Interviewer: How does this 65-residue minibinder sit on its target, a pyridoxamine 5'-phosphate oxidase N-terminal domain-containing protein from Actinomycetes?

Target: MTRMGAENFVALTTFKRDGSAVSVPMWIARDDDRLVVWTPADSWKVKRVRRDPRVEMRPCSRTGKFAAGAPVLKGTAAVIDEPGYVSRAAALIKNKYGLQFRVITLLEALLAGGRKPRVALQISPSE

Starting design: QPGPSLADDLDFIAVATLATALMLARGEKPPEPPPGADDDEDEDKYFSFDQLSFYLQARRYLRAQ

Designer: Two binder helices cover a hydrophobic surface including target Trp27, Ile104 and Leu107, while the acidic loop between them meets target Trp44 and basic residues. All structures and outcomes here are computed predictions, not measurements.

Interviewer: Binder Leu56, in the second helix, touches target Pro25 and Thr63. Would L56M help or hurt?

Designer: Neither, in the prediction. Methionine keeps only the Thr63 contact, suggesting the other matters little. Leucine stays.

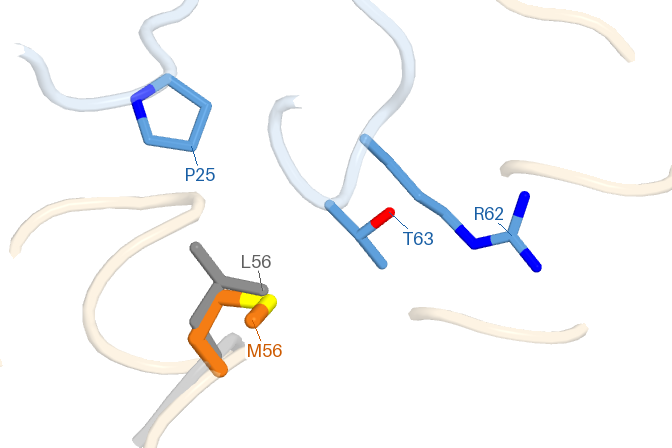
L56M near target Pro25 and Thr63, with the old side chain gray, the new orange and target residues blue. These views use one predicted model apiece and draw its polar contacts as dashes; the text follows the consensus of the predictions, so the two can differ.

Interviewer: Binder Phe49, in the loop, lies against target Glu108, Leu111 and Ala112, its backbone hydrogen-bonded to Arg118. Does F49K hurt binding?

Designer: Yes, predicted binding weakens. Lysine cannot be placed reliably, so blaming the lost ring is only an inference.

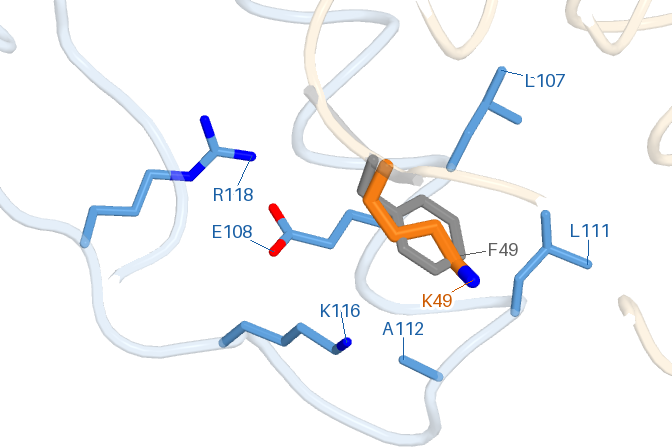
F49K near target Glu108, Leu111 and Arg118.

Interviewer: Binder Thr17, in the first helix, grazes target Val103 and Leu107. Would T17N bind less well combined with L56S, which replaces the leucine against target Pro25 and Thr63?

Designer: No, about as well, as modelled. Asparagine still grazes, and serine makes no lasting contact, so both positions seem tolerant. Neither change is kept.

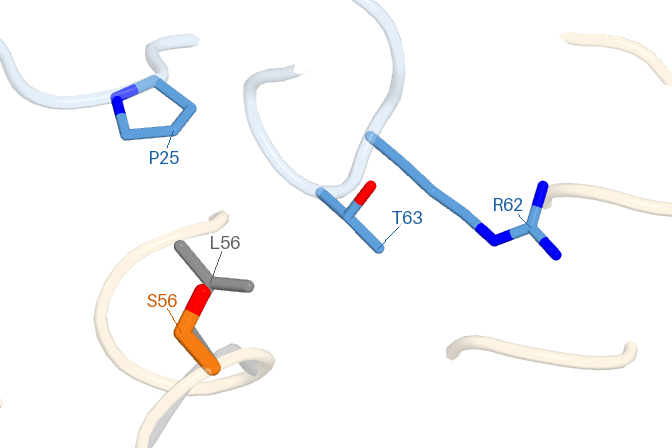
L56S near target Pro25 and Thr63.

Interviewer: Binder Asp8, in the first helix, touches target Phe9 and salt-bridges to Arg62. Would D8N help or hurt?

Designer: Neither is predicted. Asparagine hydrogen-bonds to that arginine, perhaps compensating for the lost charge. Aspartate stays.

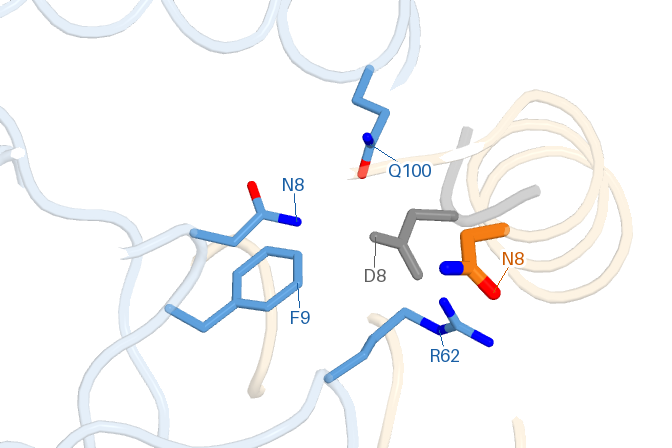
D8N near target Phe9 and Arg62.

Interviewer: Binder Gln51 touches target Trp27 and hydrogen-bonds to Trp38's backbone. Does Q51P hurt?

Designer: No, it helps predicted binding, giving the best design so far. Proline loses the hydrogen bond but contacts target Trp27 and Ile104. Its rigid, nonpolar ring probably suits both this patch and the start of the second helix.

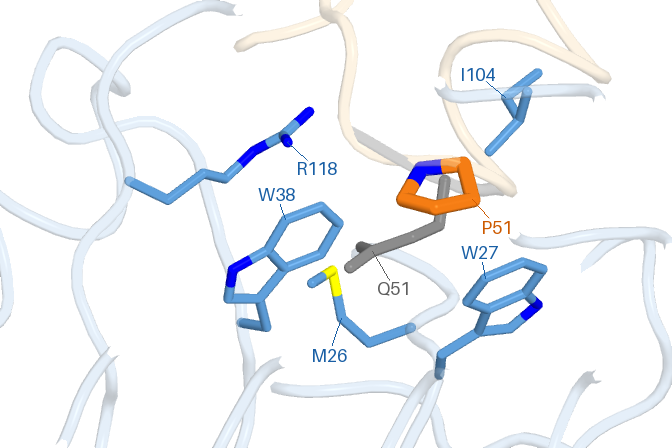
Q51P near target Trp27, Trp38 and Ile104.

Interviewer: In that helix, binder Phe54 meets target Ile104, Leu107 and Leu111. Would a design adding F54M bind less well?

Designer: No, it is expected to bind better, and the change is kept. Methionine trades target Leu111 for Glu108, while binder Phe47 picks up that leucine. A flexible chain may let the surfaces settle together.

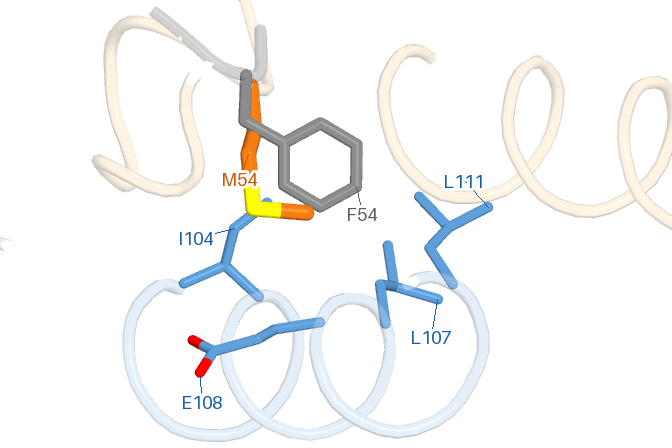
F54M near target Ile104, Leu107 and Glu108.

Interviewer: On the helices, binder Leu24 now touches target Leu110, and binder Tyr55 hydrogen-bonds to target Arg62. Would L24W with Y55Q help or hurt?

Designer: Hurt badly, by prediction. Tryptophan meets target Leu111, which binder Met23 loses, and glutamine touches the arginine without the hydrogen bond. Either crowding or the missing bond could be responsible.

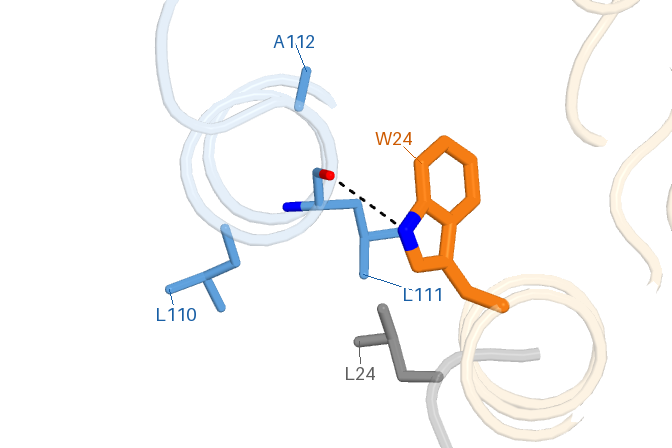
L24W near target Leu110 and Leu111.

Interviewer: Binder Phe49 now contacts target Glu108, Leu111, Ala112 and Lys116. Does F49H hurt?

Designer: No, computed binding is essentially unchanged. Histidine loses target Leu111 and Ala112 but hydrogen-bonds to Glu108 and keeps the backbone bond to Arg118. A polar ring apparently serves too. Phenylalanine stays.

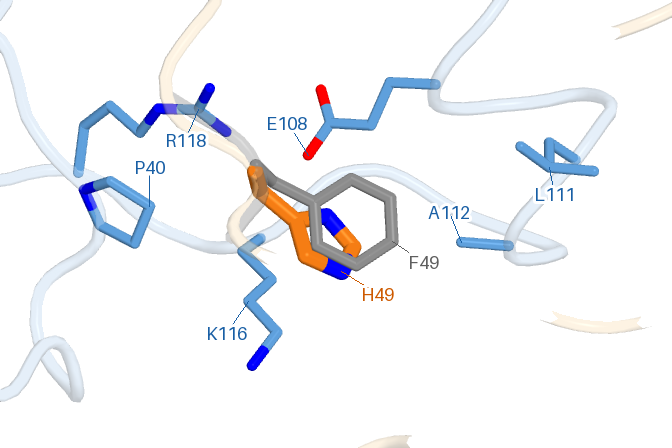
F49H near target Glu108, Lys116 and Arg118.

Interviewer: Binder Ala16, in the first helix, scarcely reaches target Ile104 and Leu107. Would A16F bind less well than the best design so far?

Designer: Yes, far less well in the prediction. The ring reaches both and target Val103, but binder Thr20, Met23 and Leu24 lose contacts, as though its bulk props the helix away.

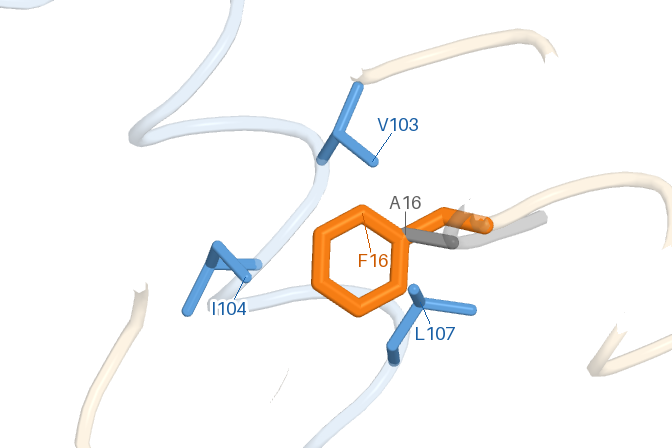
A16F near target Val103, Ile104 and Leu107.

Interviewer: Binder Tyr46, in the loop, rests on target Trp44. Would Y46V help or hurt?

Designer: Neither, really, as modelled. Valine still touches the tryptophan, although binder Pro33 and Glu43 no longer do. A ring seems optional here, but tyrosine stays.

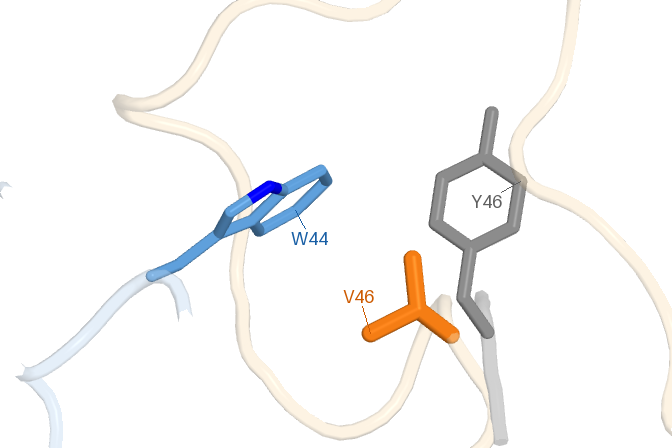
Y46V near target Trp44.

Interviewer: Binder Asp39, also in the loop, salt-bridges to target Arg17 and Arg51. Does D39Y hurt?

Designer: No, predicted binding holds steady. Tyrosine lies against target Trp44 and Lys47, with a backbone hydrogen bond to Arg48, plausibly offsetting the lost bridges. It is not kept.

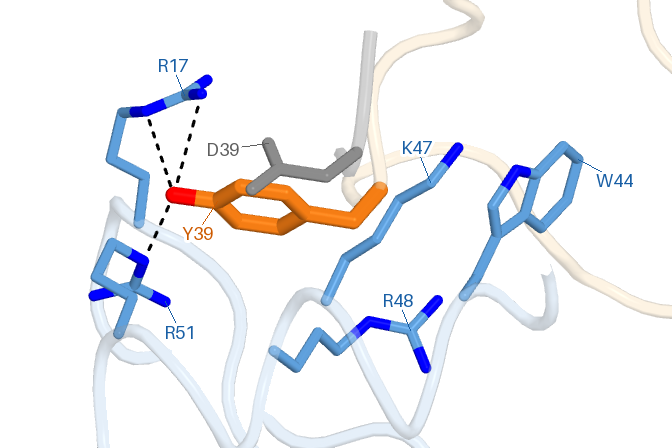
D39Y near target Arg17, Trp44 and Arg51.

Interviewer: Back at binder Ala16, just brushing target Ile104 and Leu107, would A16V bind less well?

Designer: Yes, that is the prediction. Valine contacts both, but binder Met23 and Met54 lose contacts. Even this smaller addition seems too bulky, so alanine stays.

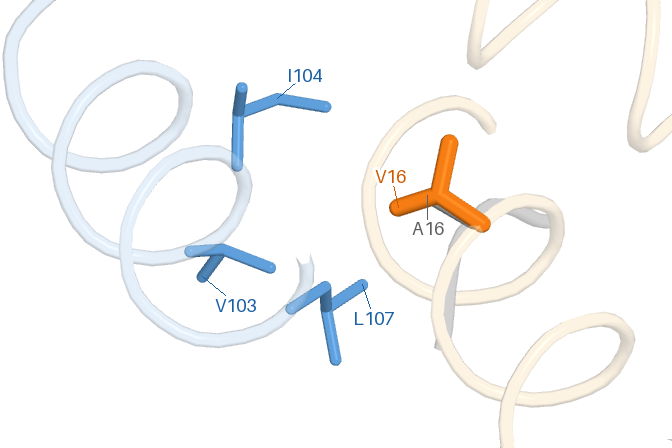
A16V near target Ile104 and Leu107.

Interviewer: Binder Pro4, near the N-terminus, touches target Tyr97 and Gln100, while binder Phe49 meets the patch around target Glu108. Would P4D with F49Y help or hurt?

Designer: Help, by prediction, making this the best design so far. Aspartate only skims target Asn8, tyrosine retains phenylalanine's contacts, and binder Asp9 gains packing against target Gln100. These contacts don't clearly explain the gain, and neither change can take sole credit.

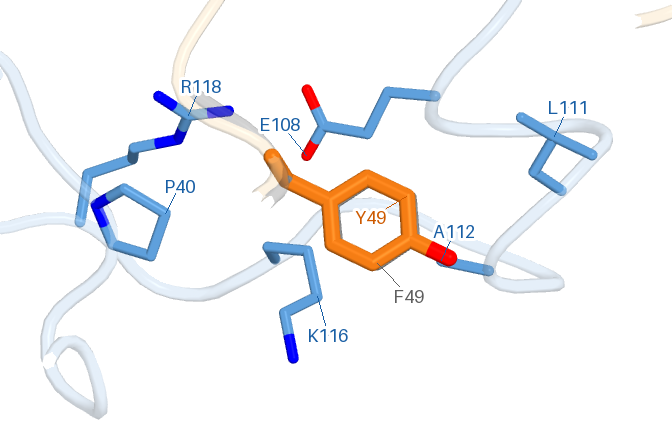
F49Y near target Glu108, Leu111 and Lys116.

Interviewer: On the helices, binder Phe12 touches target Trp27, Gln100 and Ile104, and binder Leu52 nestles among target Phe9, Pro25, Met26, Trp27 and Arg62. Does F12W with L52M hurt?

Designer: Yes, it hurts modelled binding. Both keep their partners, but tryptophan also reaches target Arg62, which binder Asp8 loses. Crowding there is possible, though the two changes cannot be separated.

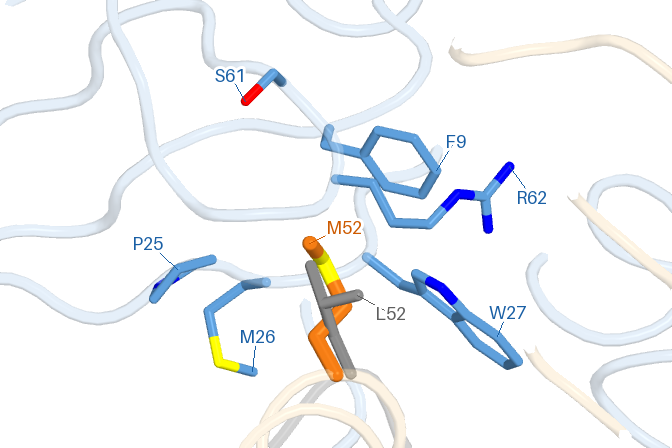
L52M near target Phe9, Trp27 and Arg62.

Interviewer: Binder Glu32, in the loop, hardly reaches target Lys116. Would E32W bind less well?

Designer: Yes, weaker binding is expected. Tryptophan leans on the lysine, while binder Asp8 and Asp11 lose their salt bridges to target Arg62. The local contact doesn't explain those losses.

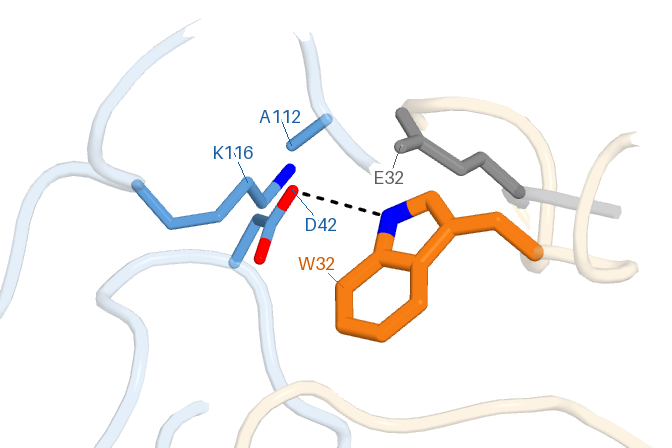
E32W near target Lys116.

Interviewer: Would F12V, removing the binder's ring from target Trp27, Gln100 and Ile104, help or hurt?

Designer: Hurt, in the prediction. Valine gains target Arg62 but loses Trp27, suggesting it fills this space less well than phenylalanine, which stays.

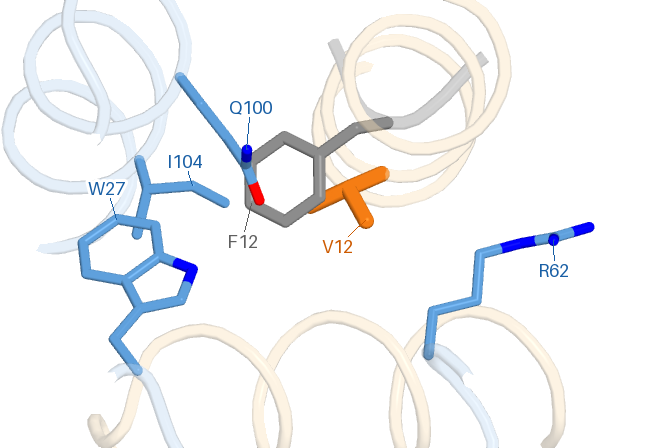
F12V near target Trp27, Arg62 and Ile104.

Interviewer: Binder Asp9, in the first helix, hydrogen-bonds to target Gln100, and binder Asp39 pairs with target Arg17 and Arg51. Does D9N with D39E hurt?

Designer: No, computed binding is about the same. Asparagine preserves the hydrogen bond and glutamate the salt bridges, which probably explains it. Neither is kept.

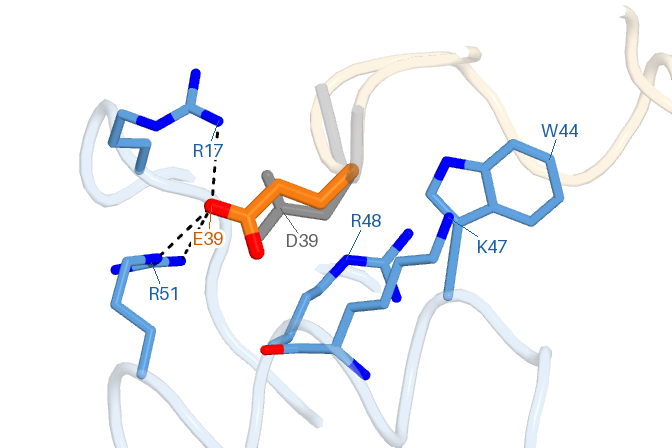
D39E near target Arg17 and Arg51.

Interviewer: Which design is best overall?

Designer: The one carrying P4D, F49Y, Q51P and F54M. It is predicted to bind far better than the start, with a confidently modelled interface.

Its sequence is: QPGDSLADDLDFIAVATLATALMLARGEKPPEPPPGADDDEDEDKYFSYDPLSMYLQARRYLRAQ

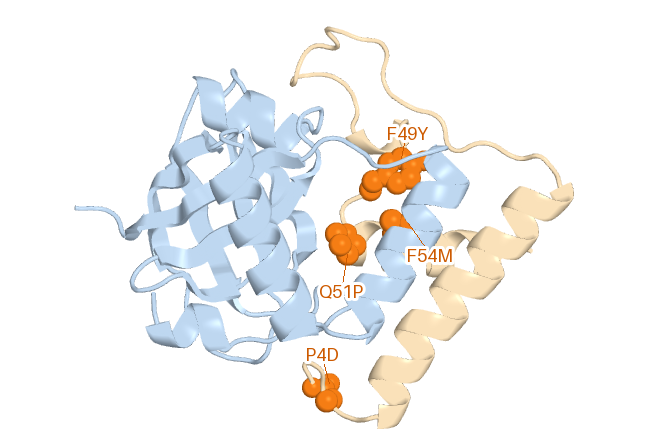
The whole final complex, target pale blue and binder pale orange, with side chains that differ from the start as orange spheres.

Interviewer: What does this target want from a binder?

Designer: The predictions favor well-fitted nonpolar side chains over target Trp27, Ile104 and Leu107, supplied by binder Phe12, Pro51, Leu52 and Met54. They favor a ring at binder position 49, with tyrosine's advantage seen only alongside P4D. Around that core, binder Asp8, Asp11 and Tyr55 engage target Arg62, and the acidic loop faces basic residues, though individual charges can be replaced. Binder positions 39, 46 and 56 appear tolerant.

The predictions disfavor added bulk at binder position 16, lysine at 49, valine at 12 and tryptophan at 32, along with the pairs L24W with Y55Q and F12W with L52M. A larger side chain can gain contacts of its own while costing the binder others.